Scientist: The target is the bacterial addiction module toxin RelE: MYKLLISDRARKELKKISRLHQEAIITALVEIKSDPLSGKPLKRELTGRISYRVGVYRIIYKINKLDKTIQIMTAGHRSIVYN

The starting design is a 69-residue minibinder: QSAFLSAREYAEAIAEAIKSIYKEGRGEEAEKLAEEVLEELEEESGPSKKYIEEIILYIQIFLEDELEQ

Predicted starting complex, target first:
Amino acid sequence: MYKLLISDRARKELKKISRLHQEAIITALVEIKSDPLSGKPLKRELTGRISYRVGVYRIIYKINKLDKTIQIMTAGHRSIVYN
Amino acid sequence: QSAFLSAREYAEAIAEAIKSIYKEGRGEEAEKLAEEVLEELEEESGPSKKYIEEIILYIQIFLEDELEQ
């Protein structure tokens, strides 16, 4: 079973979001933990990262198969999360 | 049936109970209760497992800072 690690950056970004969207993102994090390959692999300079869609928000994460960890790198509105 | 609080509501109720113990000057008991509650939640299985995992994540992401006082 993969262990989910929330980065300080992602944690700070999640605290800025409304409570309604925080609840949806928490549900998505549980889904990512149970099925890490459900997101969309990113390309080019973001290769190795995966994006999970939650309405207008995106959760960006990496999978470390050696450590069996999922690192949540950032989360936020789709207009800013890839920058 | 709507027998559950939302994960957020449950997480907030747990944090409030622990903070109440801290306010009584019983910090070590509050820490032990927090560990026991998280342990019991992690041991749950079956159809409520997703809901329990949401409670734990909410506590870890949003409420841990409140419990360190």

Where do they meet?

Colleague: All structures and binding outcomes here are computed predictions, with no experimental measurement behind them. The binder's third helix lies against a mostly helical face of RelE. Binder L57, I61 and F62 cover a hydrophobic patch including target I6, L14, I26 and L29. Charged target residues border it, among them R11, K15, R19 and E23.

Scientist: What does E54K+I61L do? Binder E54 rests on target I26 and hydrogen-bonds to T27, while I61 touches target I6 and L14 and makes a backbone hydrogen bond with R11.

Colleague: The predicted effect is positive, and this design becomes the incumbent. K54 keeps the old contacts and adds a salt bridge to target E23, while L61 lies against target R11 and K15. Binder E42, K50 and Y58 gain contacts, though F62 loses some. Pairing with E23 plausibly helps, but neither mutation is tested alone.

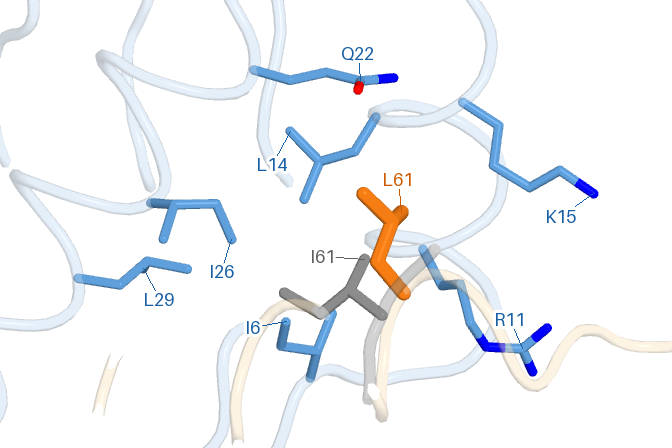
I61L, with the old side chain gray, the new one orange and target residues blue, including I6, R11, L14 and K15. Only one of the repeated predictions is pictured each time, with dashes for its possible hydrogen bonds; the text goes by what most predictions agree on, which may be fewer bonds.

Scientist: And L61Y, replacing that leucine against target R11 and K15?

Colleague: It scores far below the incumbent, with no reliable placement on the target. Tyrosine's larger, polar-tipped ring may not fit where leucine meets the hydrocarbon stems of those basic side chains.

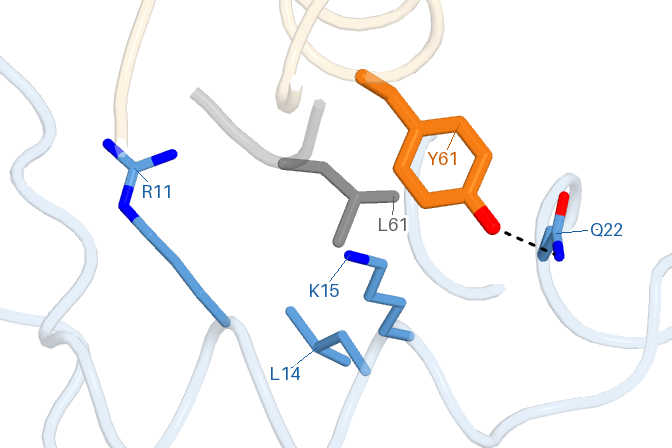
L61Y beside target R11, L14, K15 and Q22.

Scientist: What about E42K+K54E? Binder E42 forms a salt bridge with target K33, and K54 with target E23.

Colleague: The predicted effect is strongly negative, and the binding mode becomes uncertain. Both mutations put like charges where opposite ones pair in the incumbent, so repulsion is a likely cause.

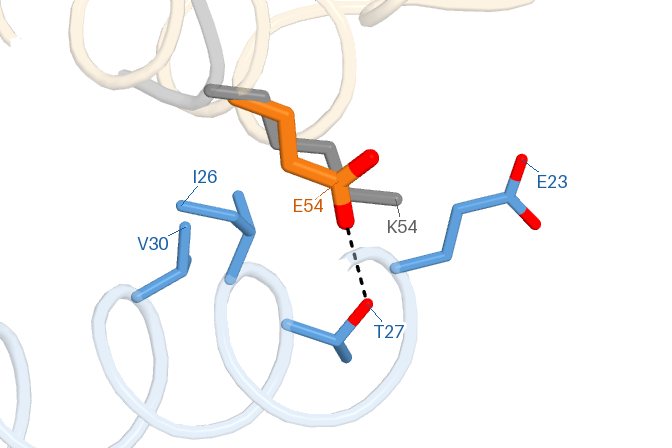
K54E near target E23, I26, T27 and V30.

Scientist: In the binder's first helix, R8 hydrogen-bonds to target Q22 and leans on R19 despite their shared charge. How does R8P fare?

Colleague: It scores below the incumbent and has no dependable pose. Proline cannot reproduce arginine's reach or hydrogen bonding, and it may also distort the helix.

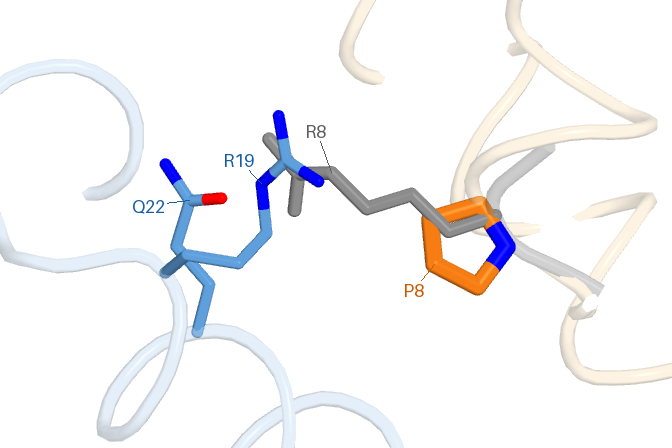
R8P beside target R19 and Q22.

Scientist: What of L57V+Q60N? Binder L57 sits on target I26 and L29. Q60 touches target I6 and hydrogen-bonds to the backbone of L4 and I6.

Colleague: The predicted effect is negative, leaving the new contacts unresolved. Each mutation keeps the chemistry but removes a carbon, so valine may fall short of the hydrophobic patch, or asparagine of the target's strand.

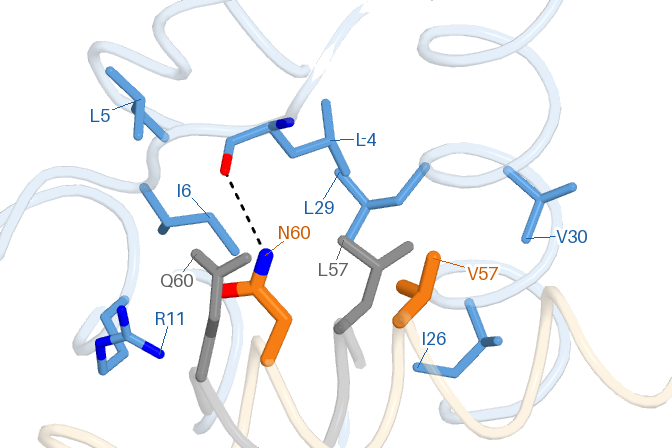
L57V+Q60N with target residues including L4, I6, I26 and L29.

Scientist: And R8L+L63F? R8 meets target R19 and Q22, while L63, in the binder's tail, has no consistent contact.

Colleague: This design falls below the incumbent and cannot be placed with confidence. Leucine removes the like-charge pairing but cannot hydrogen-bond to Q22, which may be a poor trade. The phenylalanine could also contribute.

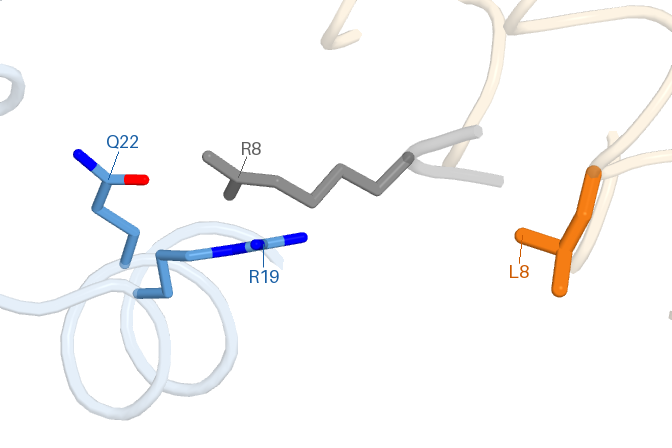
R8L overlaid on the earlier design's pose, near target R19 and Q22.

Scientist: How about K50F+L61E? Binder K50 touches target V30 and pairs with E31, and L61 rests on target R11 and K15.

Colleague: It scores far below the incumbent, without a clear binding mode. Glutamate might seem suited to R11 and K15, but this position also lies near hydrophobic target L14, where burying a charge is probably costly. Phenylalanine at 50, meanwhile, cannot form a salt bridge.

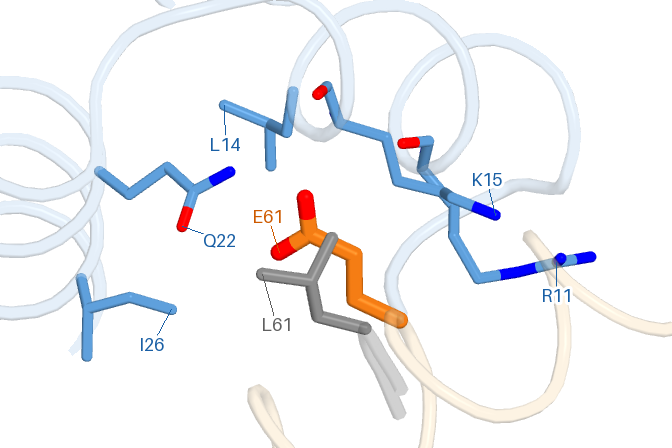
L61E overlaid on the earlier design's pose, with target residues including R11, L14 and K15.

Scientist: What happens with L57Y+D65L? L57 covers target I26 and L29, and binder D65 has no stable partner in the incumbent.

Colleague: The predicted effect is large and negative, and no trustworthy pose emerges. Tyrosine may crowd the patch. Together with the valine design, this hints that position 57 needs leucine's size, though both designs carry a second mutation.

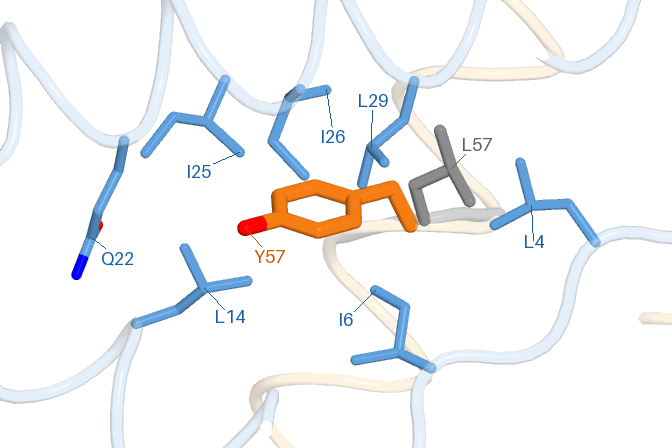
L57Y overlaid on the earlier design's pose, with target residues including L4, I6, I26 and L29.

Scientist: And R8Q+D65E, changing the arginine at target R19 and Q22 along with that unengaged aspartate?

Colleague: That lands far below the incumbent, with its placement in doubt. Glutamine can hydrogen-bond but may lack arginine's reach. The effect of lengthening the acid at 65 cannot be separated out.

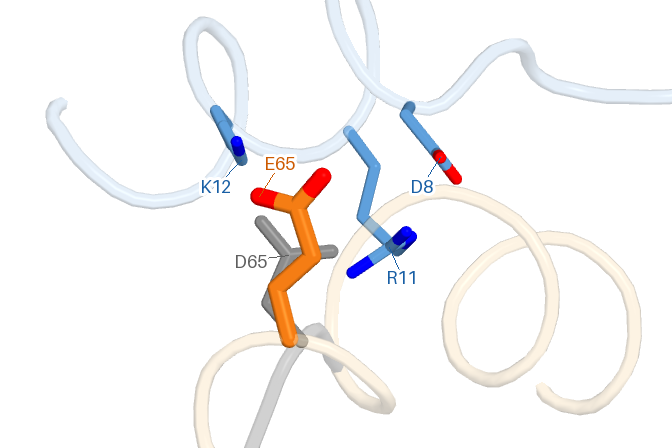
D65E overlaid on the earlier design's pose, near target D8, R11 and K12.

Scientist: What about L61I+L63R? It restores isoleucine where leucine meets target R11 and K15, and changes a tail residue with no regular contact.

Colleague: The predicted effect is strongly negative, and the interface is no longer well defined. Isoleucine branches nearer the backbone and may fit less well, or the added arginine may be unwelcome near this basic part of RelE.

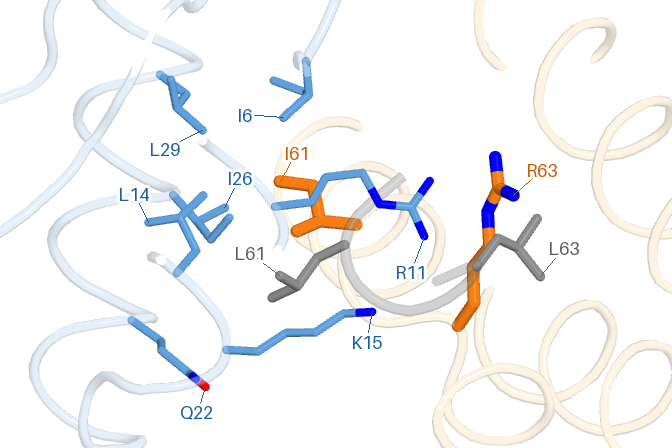
L61I+L63R with target residues including I6, R11, L14 and K15.

Scientist: What does R8W do on its own, at the contact with target R19 and Q22?

Colleague: It scores far below the incumbent and yields no convincing pose. Tryptophan can stack against arginine, but here its rigid bulk seems a poor substitute for a flexible chain with a polar tip.

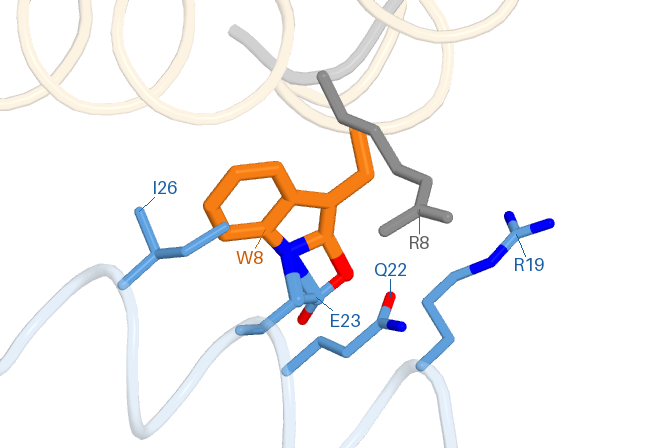
R8W near target R19, Q22, E23 and I26.

Scientist: And R8T+Y58I? Besides R8's contacts with target R19 and Q22, binder Y58 hydrogen-bonds to target E23 and lies on I26.

Colleague: The predicted effect is strongly negative, with no settled placement. Both replacements are short and beta-branched, so they may miss their partners and weaken their helices.

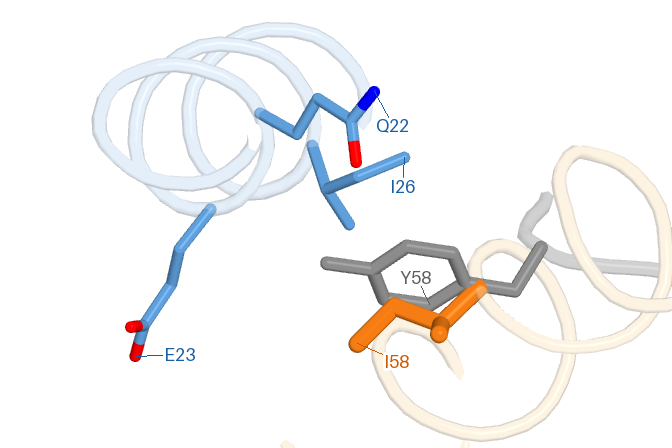
Y58I beside target Q22, E23 and I26.

Scientist: How does Y58Q+Q60L compare? Y58 meets target E23 and I26, and Q60 bonds to the target backbone at L4 and I6.

Colleague: It comes out far below the incumbent, and its contacts cannot be read reliably. Leucine's side chain cannot hydrogen-bond to the strand, and glutamine offers I26 no ring. Either loss could matter.

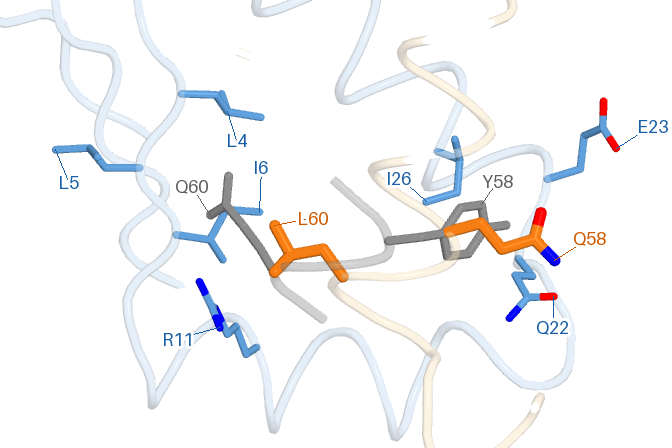
Y58Q+Q60L with target residues including L4, I6, E23 and I26.

Scientist: What about D65P, at the tail aspartate that lacks a lasting target contact?

Colleague: It scores above the incumbent and replaces it, so D65P joins E54K+I61L. The proline rests against target R11. Binder E68 no longer sits close to the like-charged target D8, although K50 loses its contact with target V30. Proline may restrict the tail to a more favorable path.

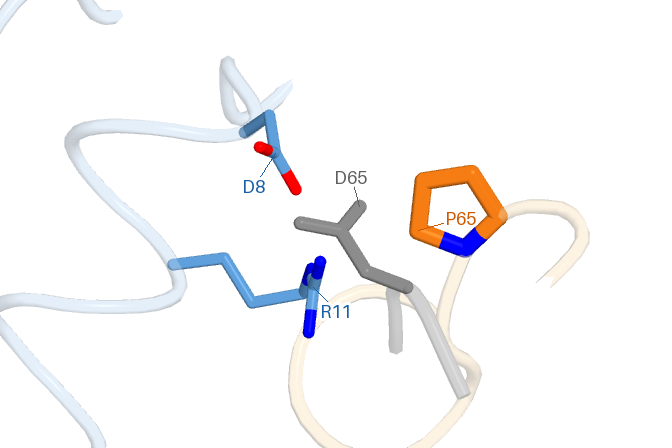
D65P near target D8 and R11, with the old binder overlaid on the new pose.

Scientist: And K54Q+E64D? K54 pairs with target E23 and touches I26 and T27. Binder E64 lies against target R11 and forms salt bridges with R11 and K15.

Colleague: The predicted effect is about neutral, and the incumbent stays. Q54 still rests on I26, D64 only grazes R11, and binder E53 loses its salt bridge to target K33. These charge pairs appear dispensable in this background, though the contacts do not explain why their loss costs so little.

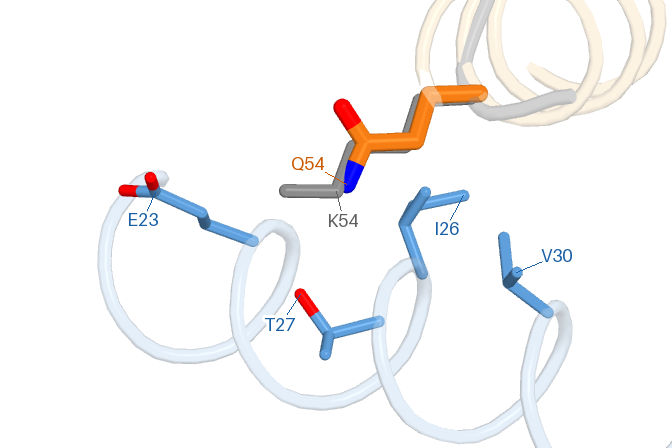
K54Q near target E23, I26, T27 and V30.

Scientist: What does E53D+E68N do? Binder E53 touches target V30 and K33, forming a salt bridge with the latter, while E68 has no persistent contact.

Colleague: It scores far above the incumbent, and both mutations are carried forward. D53 keeps the same contacts, and N68 just brushes target R11. Binder K50 regains target V30, while K49 comes near the like-charged target K33. A shorter acid or a less negative tail may help, but these modest shifts do not account for so large a gain.

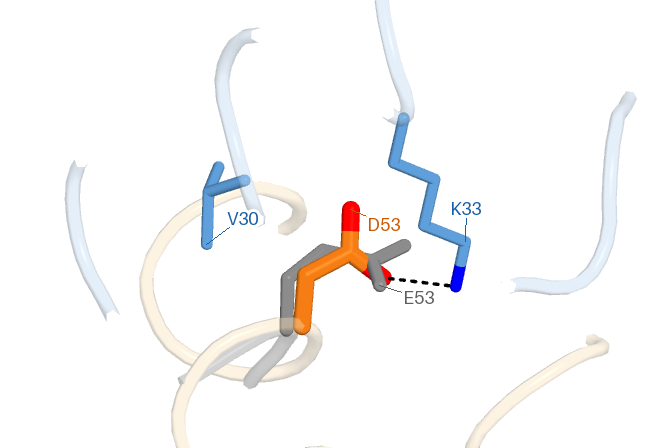
E53D beside target V30 and K33.

Scientist: And E43N+Y58F? E43, in the binder's second helix, has no regular target partner, while Y58 hydrogen-bonds to target E23 and covers I26.

Colleague: It scores about level with the incumbent, so neither mutation is kept. N43 remains unengaged, F58 lies against E23 and I26, and binder K54 loses its salt bridge to E23. The ring at 58 probably matters more than its hydroxyl.

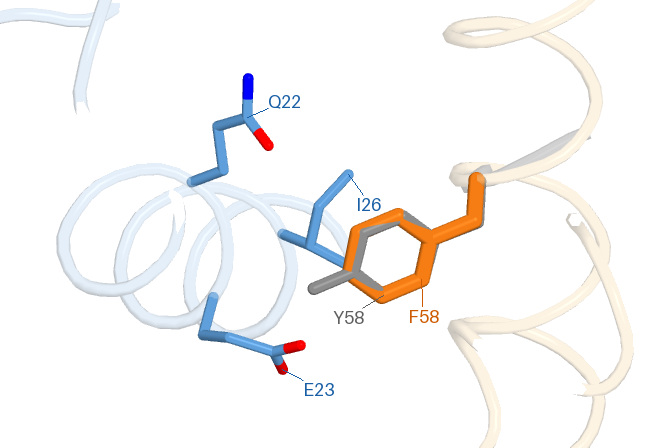
Y58F beside target Q22, E23 and I26.

Scientist: Which design is best overall?

Colleague: The one carrying E53D+E54K+I61L+D65P+E68N, which scores far above the start and has a confidently predicted interface: QSAFLSAREYAEAIAEAIKSIYKEGRGEEAEKLAEEVLEELEEESGPSKKYIDKIILYIQLFLEPELNQ

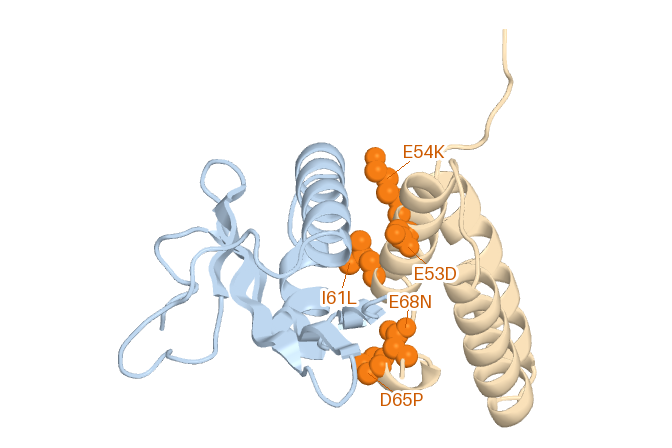
The final complex, with the target pale blue, the binder pale orange and side chains that differ from the start as orange spheres.

Scientist: So what does RelE want from a binder?

Colleague: The predictions favor a helix with leucine at 57 against target L4, I26, L29 and V30, and leucine at 61 against target R11, L14 and K15. They also favor an aromatic ring at 58 over target I26, glutamine at 60 reaching the target's strand backbone, and arginine at 8 beside target R19 and Q22. Much of this rests on paired mutations, with direct evidence at 8 and 61.

At the rim, the best model pairs binder E42 and D53 with target K33, K50 with target E31, K54 with target E23, and E64 with target R11, though those last two pairs seem optional. Proline is favored at 65, where it ends up against target D8, and D53 and N68 are favored together.

The predictions argue against replacing R8, putting tyrosine at 57 or 61, putting a charge at 61, shortening 57 and 60 together, or reversing the charges at both 42 and 54.